User: A phenylalanine sits among methionines and leucines on a helical stretch of my target, a polymerase beta nucleotidyltransferase domain-containing protein from Clostridia. The binder is a 68-residue minibinder.

Target: MYKRFTLNEQEKTNISDRIKRLLIERKEISFAYLFGSFVTDPFFRDIDAGVYLQAENMSPKQTLDYELSLGAGLEGEIHYPLDIKVLNYAPVPLCHSASSGVLLFSRNEDMRFEWVERTWDMYLDMEYFLRSNLRDLLLPEEEGTHRDRF

Starting binder: DILEKLEEFKEVLKRFFGGEDYYDEEADELLEEVEELIEKVSNGEFDEEDLEEVEEVMDKTEDYMKNH

Predicted starting complex, target first:
Amino acid sequence: MYKRFTLNEQEKTNISDRIKRLLIERKEISFAYLFGSFVTDPFFRDIDAGVYLQAENMSPKQTLDYELSLGAGLEGEIHYPLDIKVLNYAPVPLCHSASSGVLLFSRNEDMRFEWVERTWDMYLDMEYFLRSNLRDLLLPEEEGTHRDRF
Amino acid sequence: DILEKLEEFKEVLKRFFGGEDYYDEEADELLEEVEELIEKVSNGEFDEEDLEEVEEVMDKTEDYMKNH
């Protein structure tokens, strides 16, 4: 059984501030975003938070353990379920969604801007590729094309 | 060249999905579908039904982008 929550704008602001305060105490987090239905919709089931870590070389298991441990700890403090996503290894669509959300804090603006630029460059490259390049393969051979004869 | 375009699609997908360090079953399935299409082209087995599969994979990828 899942729950849906709704909060007014002041309540959302209060919860966001609490999440920011809890996350900023963790020095390994370079920057963090809130995104997803908590930010965009009147109802939500959990709070999506993206975090970009200073640490490198985390295995998938270490990443999942970090996400679950942090999420559970924050849920105990704010009493809403959080879905923590480590942005360092996340797919581009997830990173794009996070970067389009609400910035909670940043310790390194150069790193954040570089990540945002890289994320959007890759997202737009895929969007362009899907709209333009591969669809040409689905079109009938163009009239007057004589490639097969040559 | 359809082979060249499918190879490009595969490489773009790999970068898009964050590589081997992040598991996503839907992303893995999309990549596998593209690899199978590439194999068919390479073997001379690519036909009109496979063109429909290319379009389907592209639509699935677009839906993936919209849901994340």
């Amino acid at each position: 059984m899942y729950k849906r929550f709704t909060l007014n704008e002041q309540e959302k602001t209060n919860i966001s501030d609490r999440i920011k305060r809890l996350l900023i105490e963790r020095k390994e987090i370079s920057f963090a975003y809130l995104f997803g239905s908590f930010v965009t919709d009147p109802f939500f089931r959990d709070i999506d938070a993206g975090v970009y870590l200073q640490a490198e070389n985390m295995s998938p298991k270490q990443t999942l353990d970090y996400e679950l441990s942090l999420g559970a700890g924050l849920e105990g403090e704010i009493h809403y379920p959080l879905d923590i996503k480590v942005l360092n290894y996340a797919p581009v669509p997830l990173c794009h969604s996070a970067s389009s959300g609400v910035l909670l804090f940043s310790r390194n603006e150069d790193m954040r801007f570089e990540w945002v630029e890289r994320t959007w460059d890759m997202y737009l490259d895929m969007e362009y590729f899907l709209r333009s390049n591969l669809r040409d393969l689905l079109l009938p051979e163009e009239e007057g094309t004589h490639r097969d004869r040559f | 060249d359809i082979l060249e375009k499918l190879e490009e699609f595969k490489e773009v997908l790999k970068r898009f999905f964050g590589g081997e360090d992040y598991y996503d079953e839907e992303a893995d399935e999309l990549l596998e579908e593209v690899e199978e299409l590439i194999e068919k082209v390479s073997n001379g087995e690519f036909d009109e039904e496979d063109l429909e599969e290319v379009e389907e994979v592209m639509d699935k990828t677009e839906d993936y982008m919209k849901n994340h």

Reply: All structures and binding effects here are computed estimates, untested by experiment. The starting binder has no reliably modelled position on the target. Each trial is compared with the running best, initially this design.

User: How does K5L+E62R alter the interaction?

Reply: The predicted interaction is about the same. With leucine in the binder's first helix and a reversed charge in its third, there is still no dependable placement.

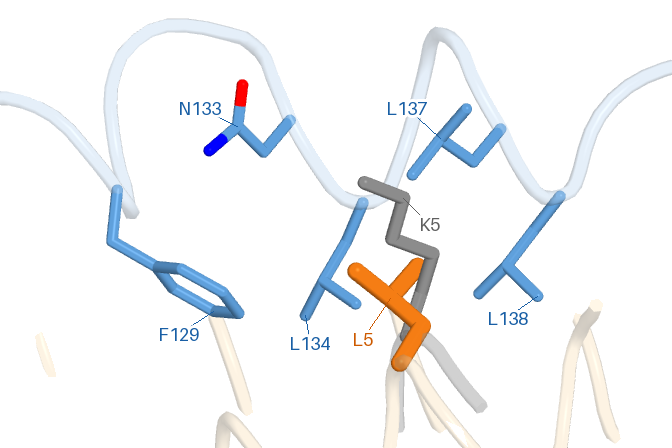
K5L near target F129, L134 and L137, with the old side chain gray, the new one orange and target residues blue. Here and below, any dashes link polar atoms that lie close in one sampled model; the description keeps to bonds found in a majority of the models.

User: Is T61S a gain-of-affinity substitution?

Reply: No, predicted affinity is essentially unchanged. Removing a methyl group from the third helix leaves the placement just as uncertain.

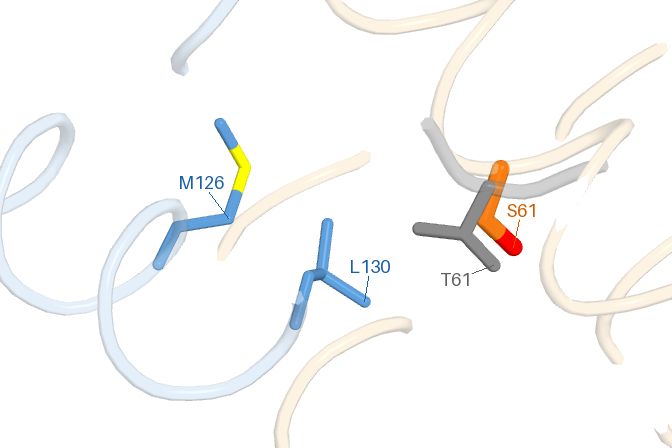
T61S with target M126 and L130.

User: Is V12Y harmful or helpful to the complex?

Reply: Helpful, by prediction, and it becomes the running best. The binder now has a defined position, with Y12 of its first helix lying against target D125, M126 and F129. The ring probably covers nonpolar surface that the short valine cannot reach.

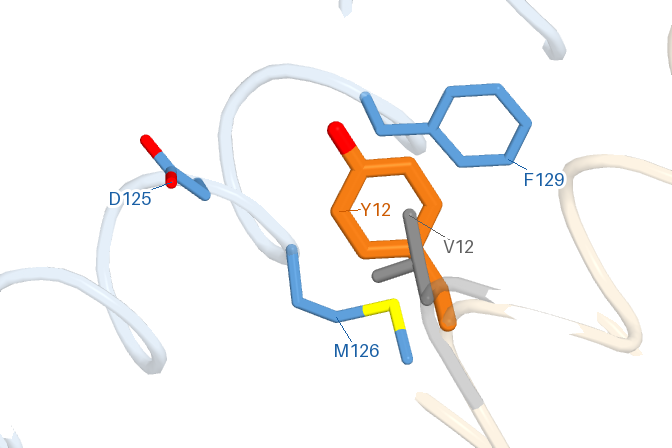
V12Y with target D125, M126 and F129.

User: Is the effect of F9K+D24H on affinity positive, negative or null?

Reply: Strongly negative in the model, which can no longer place the binder. Its F9 rests against target F129, L130 and L134, while loop residue D24 only grazes target P91. Putting a charge into that oily patch is the likelier cause, though the substitutions are not separated.

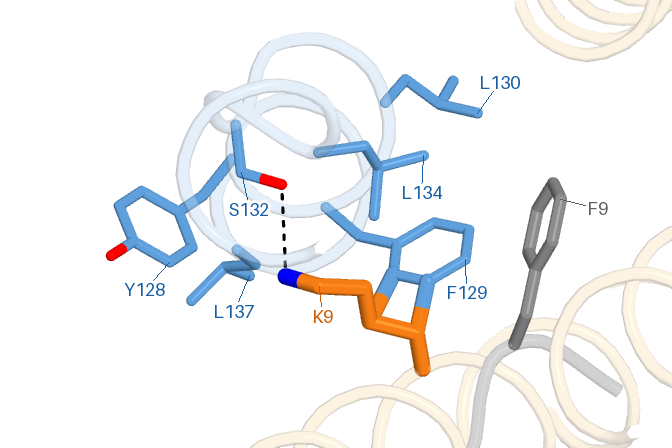
F9K with target F129, L130 and L134.

User: What does F17V+E62N do to the interaction?

Reply: It greatly diminishes the predicted interaction, and the placement becomes unreliable. Neutral asparagine cannot keep the salt bridge between binder E62 and target R135. Binder F17 only brushes target P91 but may support the fold, so either loss could matter.

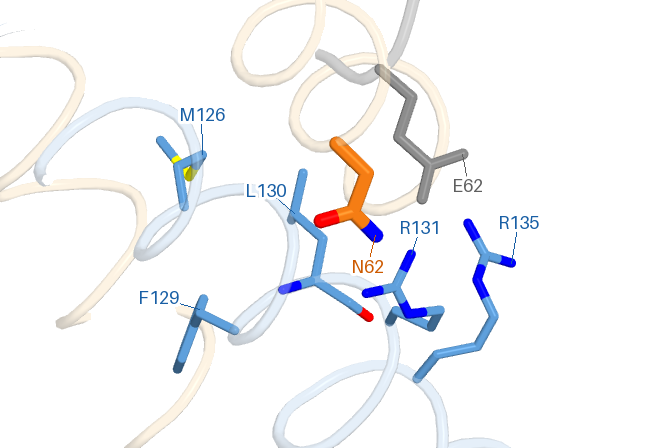
E62N laid onto the earlier design's pose, with target L130, R131 and R135.

User: Does D21L+Y22N gain affinity?

Reply: No, computed affinity stays about level. In the binder's loop, position 21 goes from grazing target P60 to resting on Y89, while position 22 gives up target P91 and only skims Y89. The gain and loss may cancel.

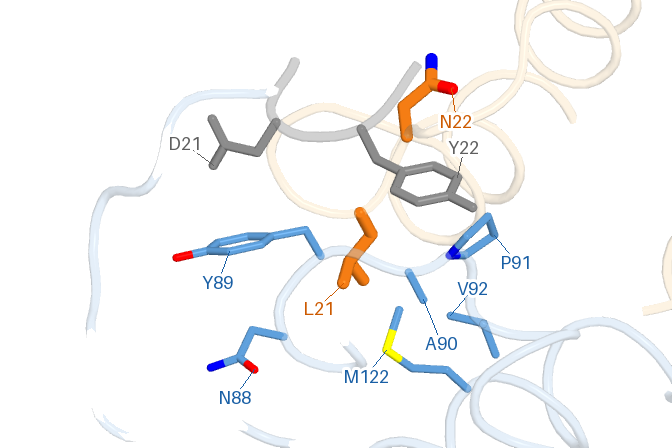
D21L+Y22N with target Y89 and P91, the old binder laid onto the new pose.

User: Does K5M+E20A+D21E harm or help?

Reply: It is predicted to help, and all three enter the running best. Binder position 5 moves from target L137 to F129 and N133, A20 gains target P91, and E21 drops a faint contact with P60. Binder F9 also reaches target M126. Replacing two charges with nonpolar groups plausibly suits this surface, but no single substitution can take the credit.

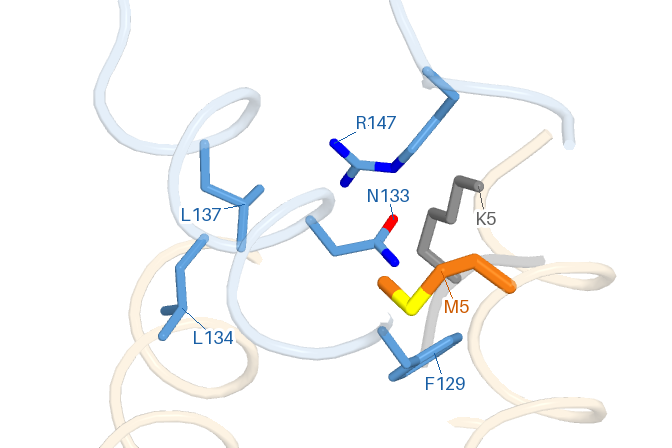
K5M with target F129, N133 and L137.

User: Is E8Q+F9A positive, negative or null?

Reply: Strongly negative as modelled, with no trustworthy placement. Binder E8 lies along target F129, and F9 spans M126, F129 and L130. Glutamine preserves the size of E8, whereas alanine removes a whole ring, so a cavity at position 9 is the likelier problem.

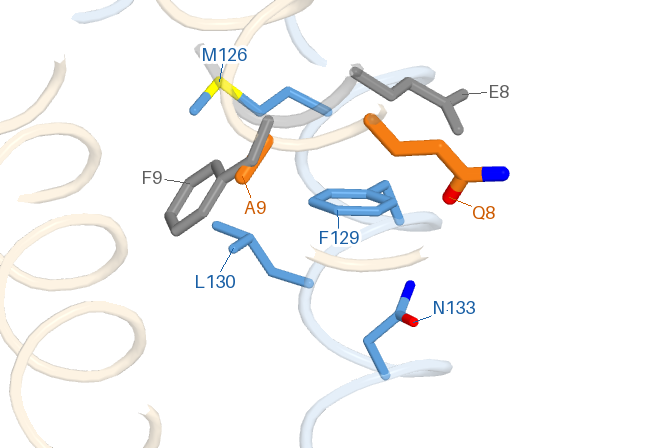
F9A and E8Q with target M126, F129 and L130.

User: How does F16M+A20Y change the interaction?

Reply: The expected interaction hardly changes. At the end of the first helix, M16 keeps the backbone hydrogen bond to target V92 and the contacts with V92, P93 and M126, losing only Y123. Y20 loses the alanine's contact with target P91. An aromatic ring seems unnecessary at position 16.

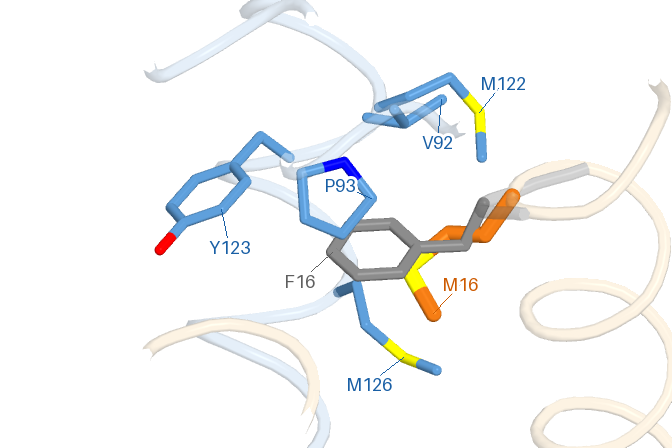
F16M with target V92, P93, Y123 and M126.

User: Is I2A+E55I a gain in affinity?

Reply: No, predicted affinity falls. Binder A2 picks up target F150, but in the third helix I55 loses the contact E55 makes with target L138. Glutamate's longer reach may matter more there than hydrophobicity, although I2A could also contribute.

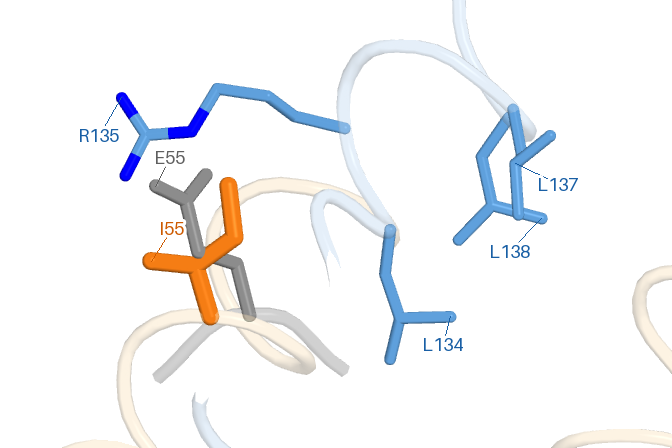
E55I with target L134, L137 and L138.

User: Is F17P+Y22M+V54P harmful or helpful?

Reply: Very harmful in the prediction, leaving the binder's position uncertain. Its F17, Y22 and V54 only graze target P91, P60 and L137, respectively. Proline lacks the backbone NH a helix needs, so placing one in both the first and third helices probably disturbs the fold.

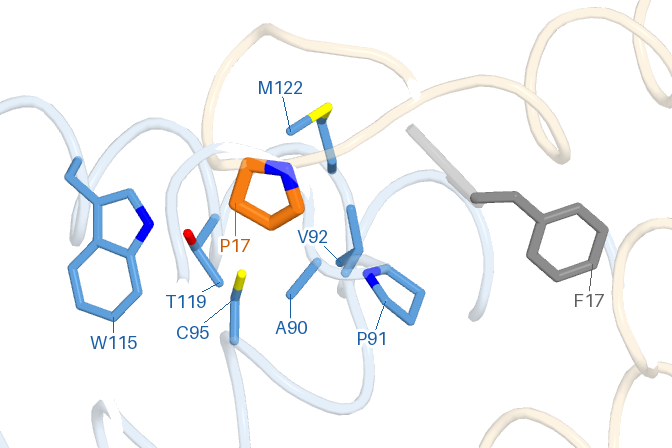
F17P laid onto the earlier design's pose, with target A90, P91 and V92.

User: Which way does M5I+R15L+G18A move affinity?

Reply: The computed effect is negative. Binder position 5 trades target F129 and N133 for L134 and L137, and binder M58 also loses N133. L15 and A18 make only light contacts. Binder I2, Y22 and Y23 gain target L137, T63 and P91, respectively, without compensating, perhaps because covering F129 matters more.

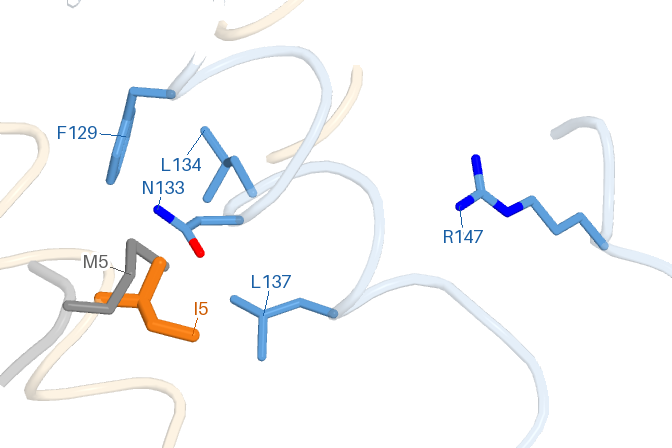
M5I with target F129, N133, L134 and L137.

User: How does M5S+F16V affect the interaction?

Reply: The modelled interaction is greatly diminished, and no reliable placement remains. Both side chains shrink: serine probably cannot cover target F129 as M5 does, and valine may be too short to fill the space between target V92, P93 and M126.

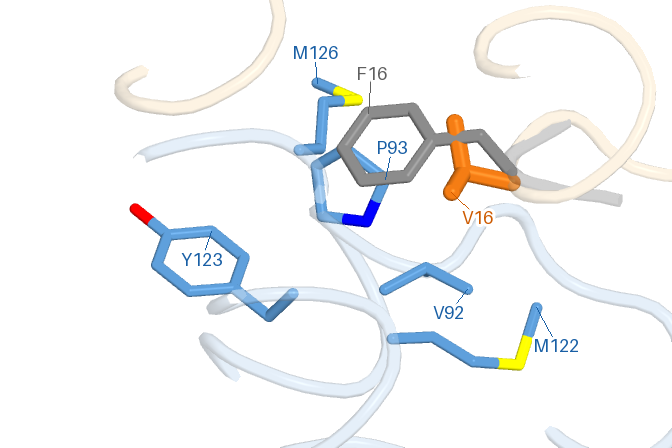
F16V with target V92, P93, Y123 and M126.

User: Does E8Q+F9H+F17P raise affinity?

Reply: No, predicted affinity drops sharply and the binder cannot be placed with confidence. Histidine keeps a ring at position 9 but is polar for the patch of target M126, F129 and L130. The helix-breaking proline and the changed neighbor of F129 at position 8 cloud the attribution.

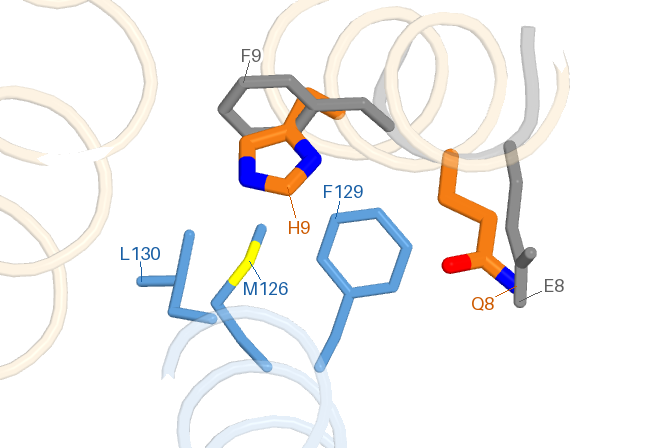
F9H and E8Q laid onto the earlier design's pose, with target M126, F129 and L130.

User: Would F9M+Y12W+V54R harm or help the complex?

Reply: It is expected to harm it badly, and the placement dissolves. Binder F9 and Y12 both meet target M126 and F129, and a flexible chain beside a bulkier ring may spoil that shared fit. R54 also brings a charge near target L137, so the cause is unresolved.

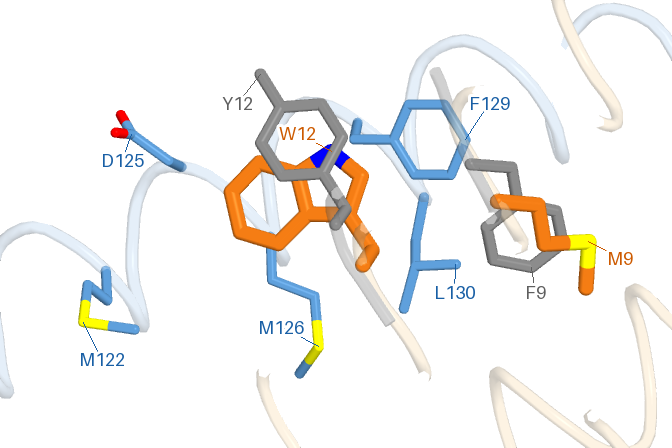
Y12W and F9M with target D125, M126, F129 and L130.

User: Is the effect of E8Y+F16W positive, negative or null?

Reply: Strongly negative, by prediction. Y8 still meets target F129, and W16 keeps the backbone bond to V92 while losing Y123, but the binder shifts. Its M5 and Y12 leave target F129, and F9 leaves M126. New contacts from I2 and M5 to target L137, and a hydrogen bond from Y12 to the M122 backbone, do not compensate. The larger rings may push the first helix out of register.

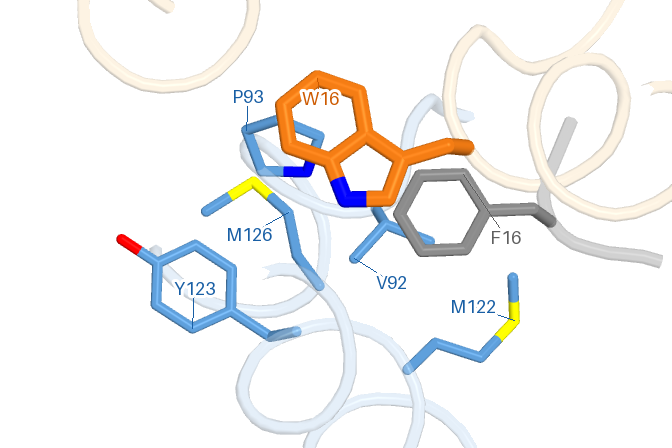
F16W with target V92, P93, Y123 and M126.

User: How does F17V+M65R alter the interaction?

Reply: The predicted interaction is diminished, and the binder docks differently. In the third helix, M65 lies against target Y123, M126 and E127, whereas R65 meets P140 and hydrogen bonds to the L137 backbone. V17 loses a faint contact with target P91. Arginine may suit methionine's largely nonpolar niche poorly, but F17V also appears in an earlier setback.

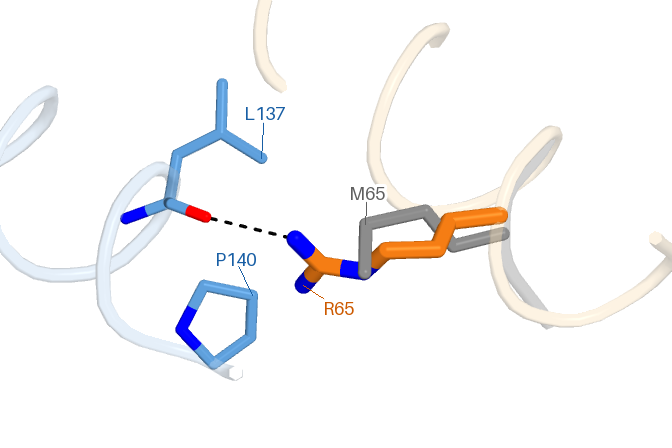
M65R with target L137 and P140, the old binder laid onto the new pose.

User: Is E21D+H68F a gain in affinity?

Reply: Yes, predicted affinity improves, giving a new running best. At the binder's C-terminus, H68 contacts target P93 and hydrogen bonds through its backbone to S97, while F68 lies across P91, P93 and L94. The restored D21 only brushes target M58, P60 and Y89. Broader nonpolar coverage by F68 is the likelier reason, though it is not tested alone.

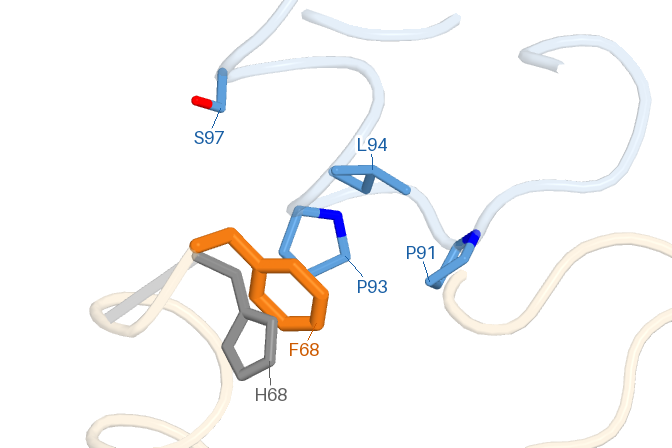
H68F with target P91, P93, L94 and S97.

User: Is F16L+D59M harmful or helpful?

Reply: Helpful in the model, and both are carried forward. L16 keeps the backbone bond to target V92 and the contacts with V92, P93 and M126, but loses Y123. Binder T61 also loses target M126. In the third helix, M59 settles against target L134, which D59 only grazes. Replacing a charge beside that leucine may explain the gain, though L16 could contribute.

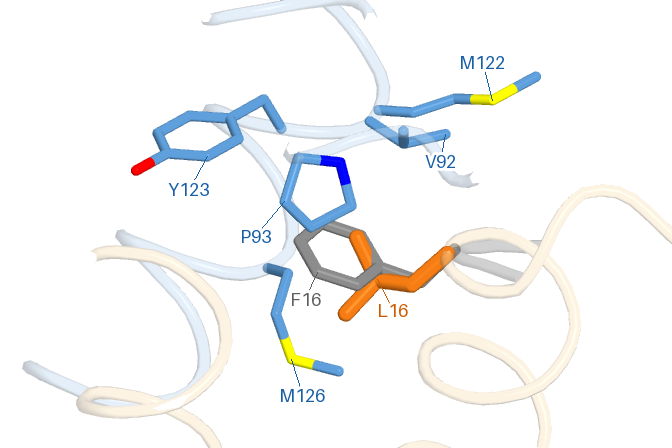
F16L with target V92, P93, Y123 and M126.

User: Which design is best overall?

Reply: This last one, carrying K5M+V12Y+F16L+E20A+D59M+H68F. It is predicted to bind far better than the start, with a confidently modelled interface.

Final binder: DILEMLEEFKEYLKRLFGGADYYDEEADELLEEVEELIEKVSNGEFDEEDLEEVEEVMMKTEDYMKNF

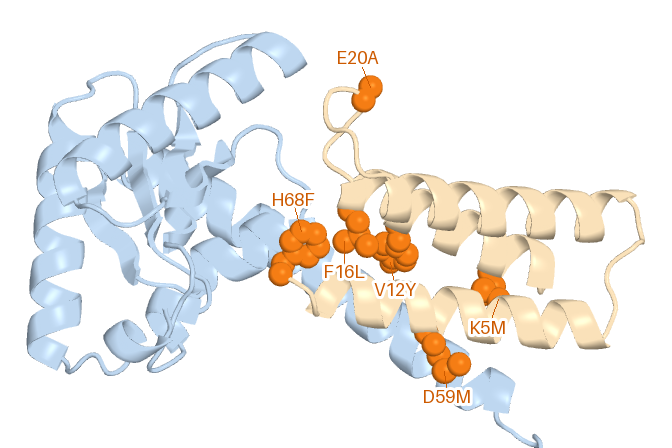
The final complex, with the target pale blue, the binder pale orange and side chains that differ from the start as orange spheres.

User: What does this target want from a binder?

Reply: The predictions favor nonpolar coverage of two neighboring patches. Over target M126, F129 and L130, they favor tyrosine at binder position 12, the only isolated gain, with phenylalanine at 9 and methionine at 5. Every trial replacing F9 fares far worse, although each changes something else too. The third helix extends the coverage, with M58 and M59 on target L134 and E55 reaching L138.

Around target V92, P93 and L94, they favor a medium-sized hydrophobic residue at binder position 16, whose backbone bonds to V92. Leucine, methionine and phenylalanine all fit, while valine and tryptophan appear only in much poorer designs. Binder M65 bridges the patches, and F68 covers target P93 and L94.

With the caution that these lessons come from combined substitutions, the predictions argue against charges at binder positions 9 and 65, small side chains at 5 and 9, prolines in helices, and peripheral contacts gained at the expense of target F129.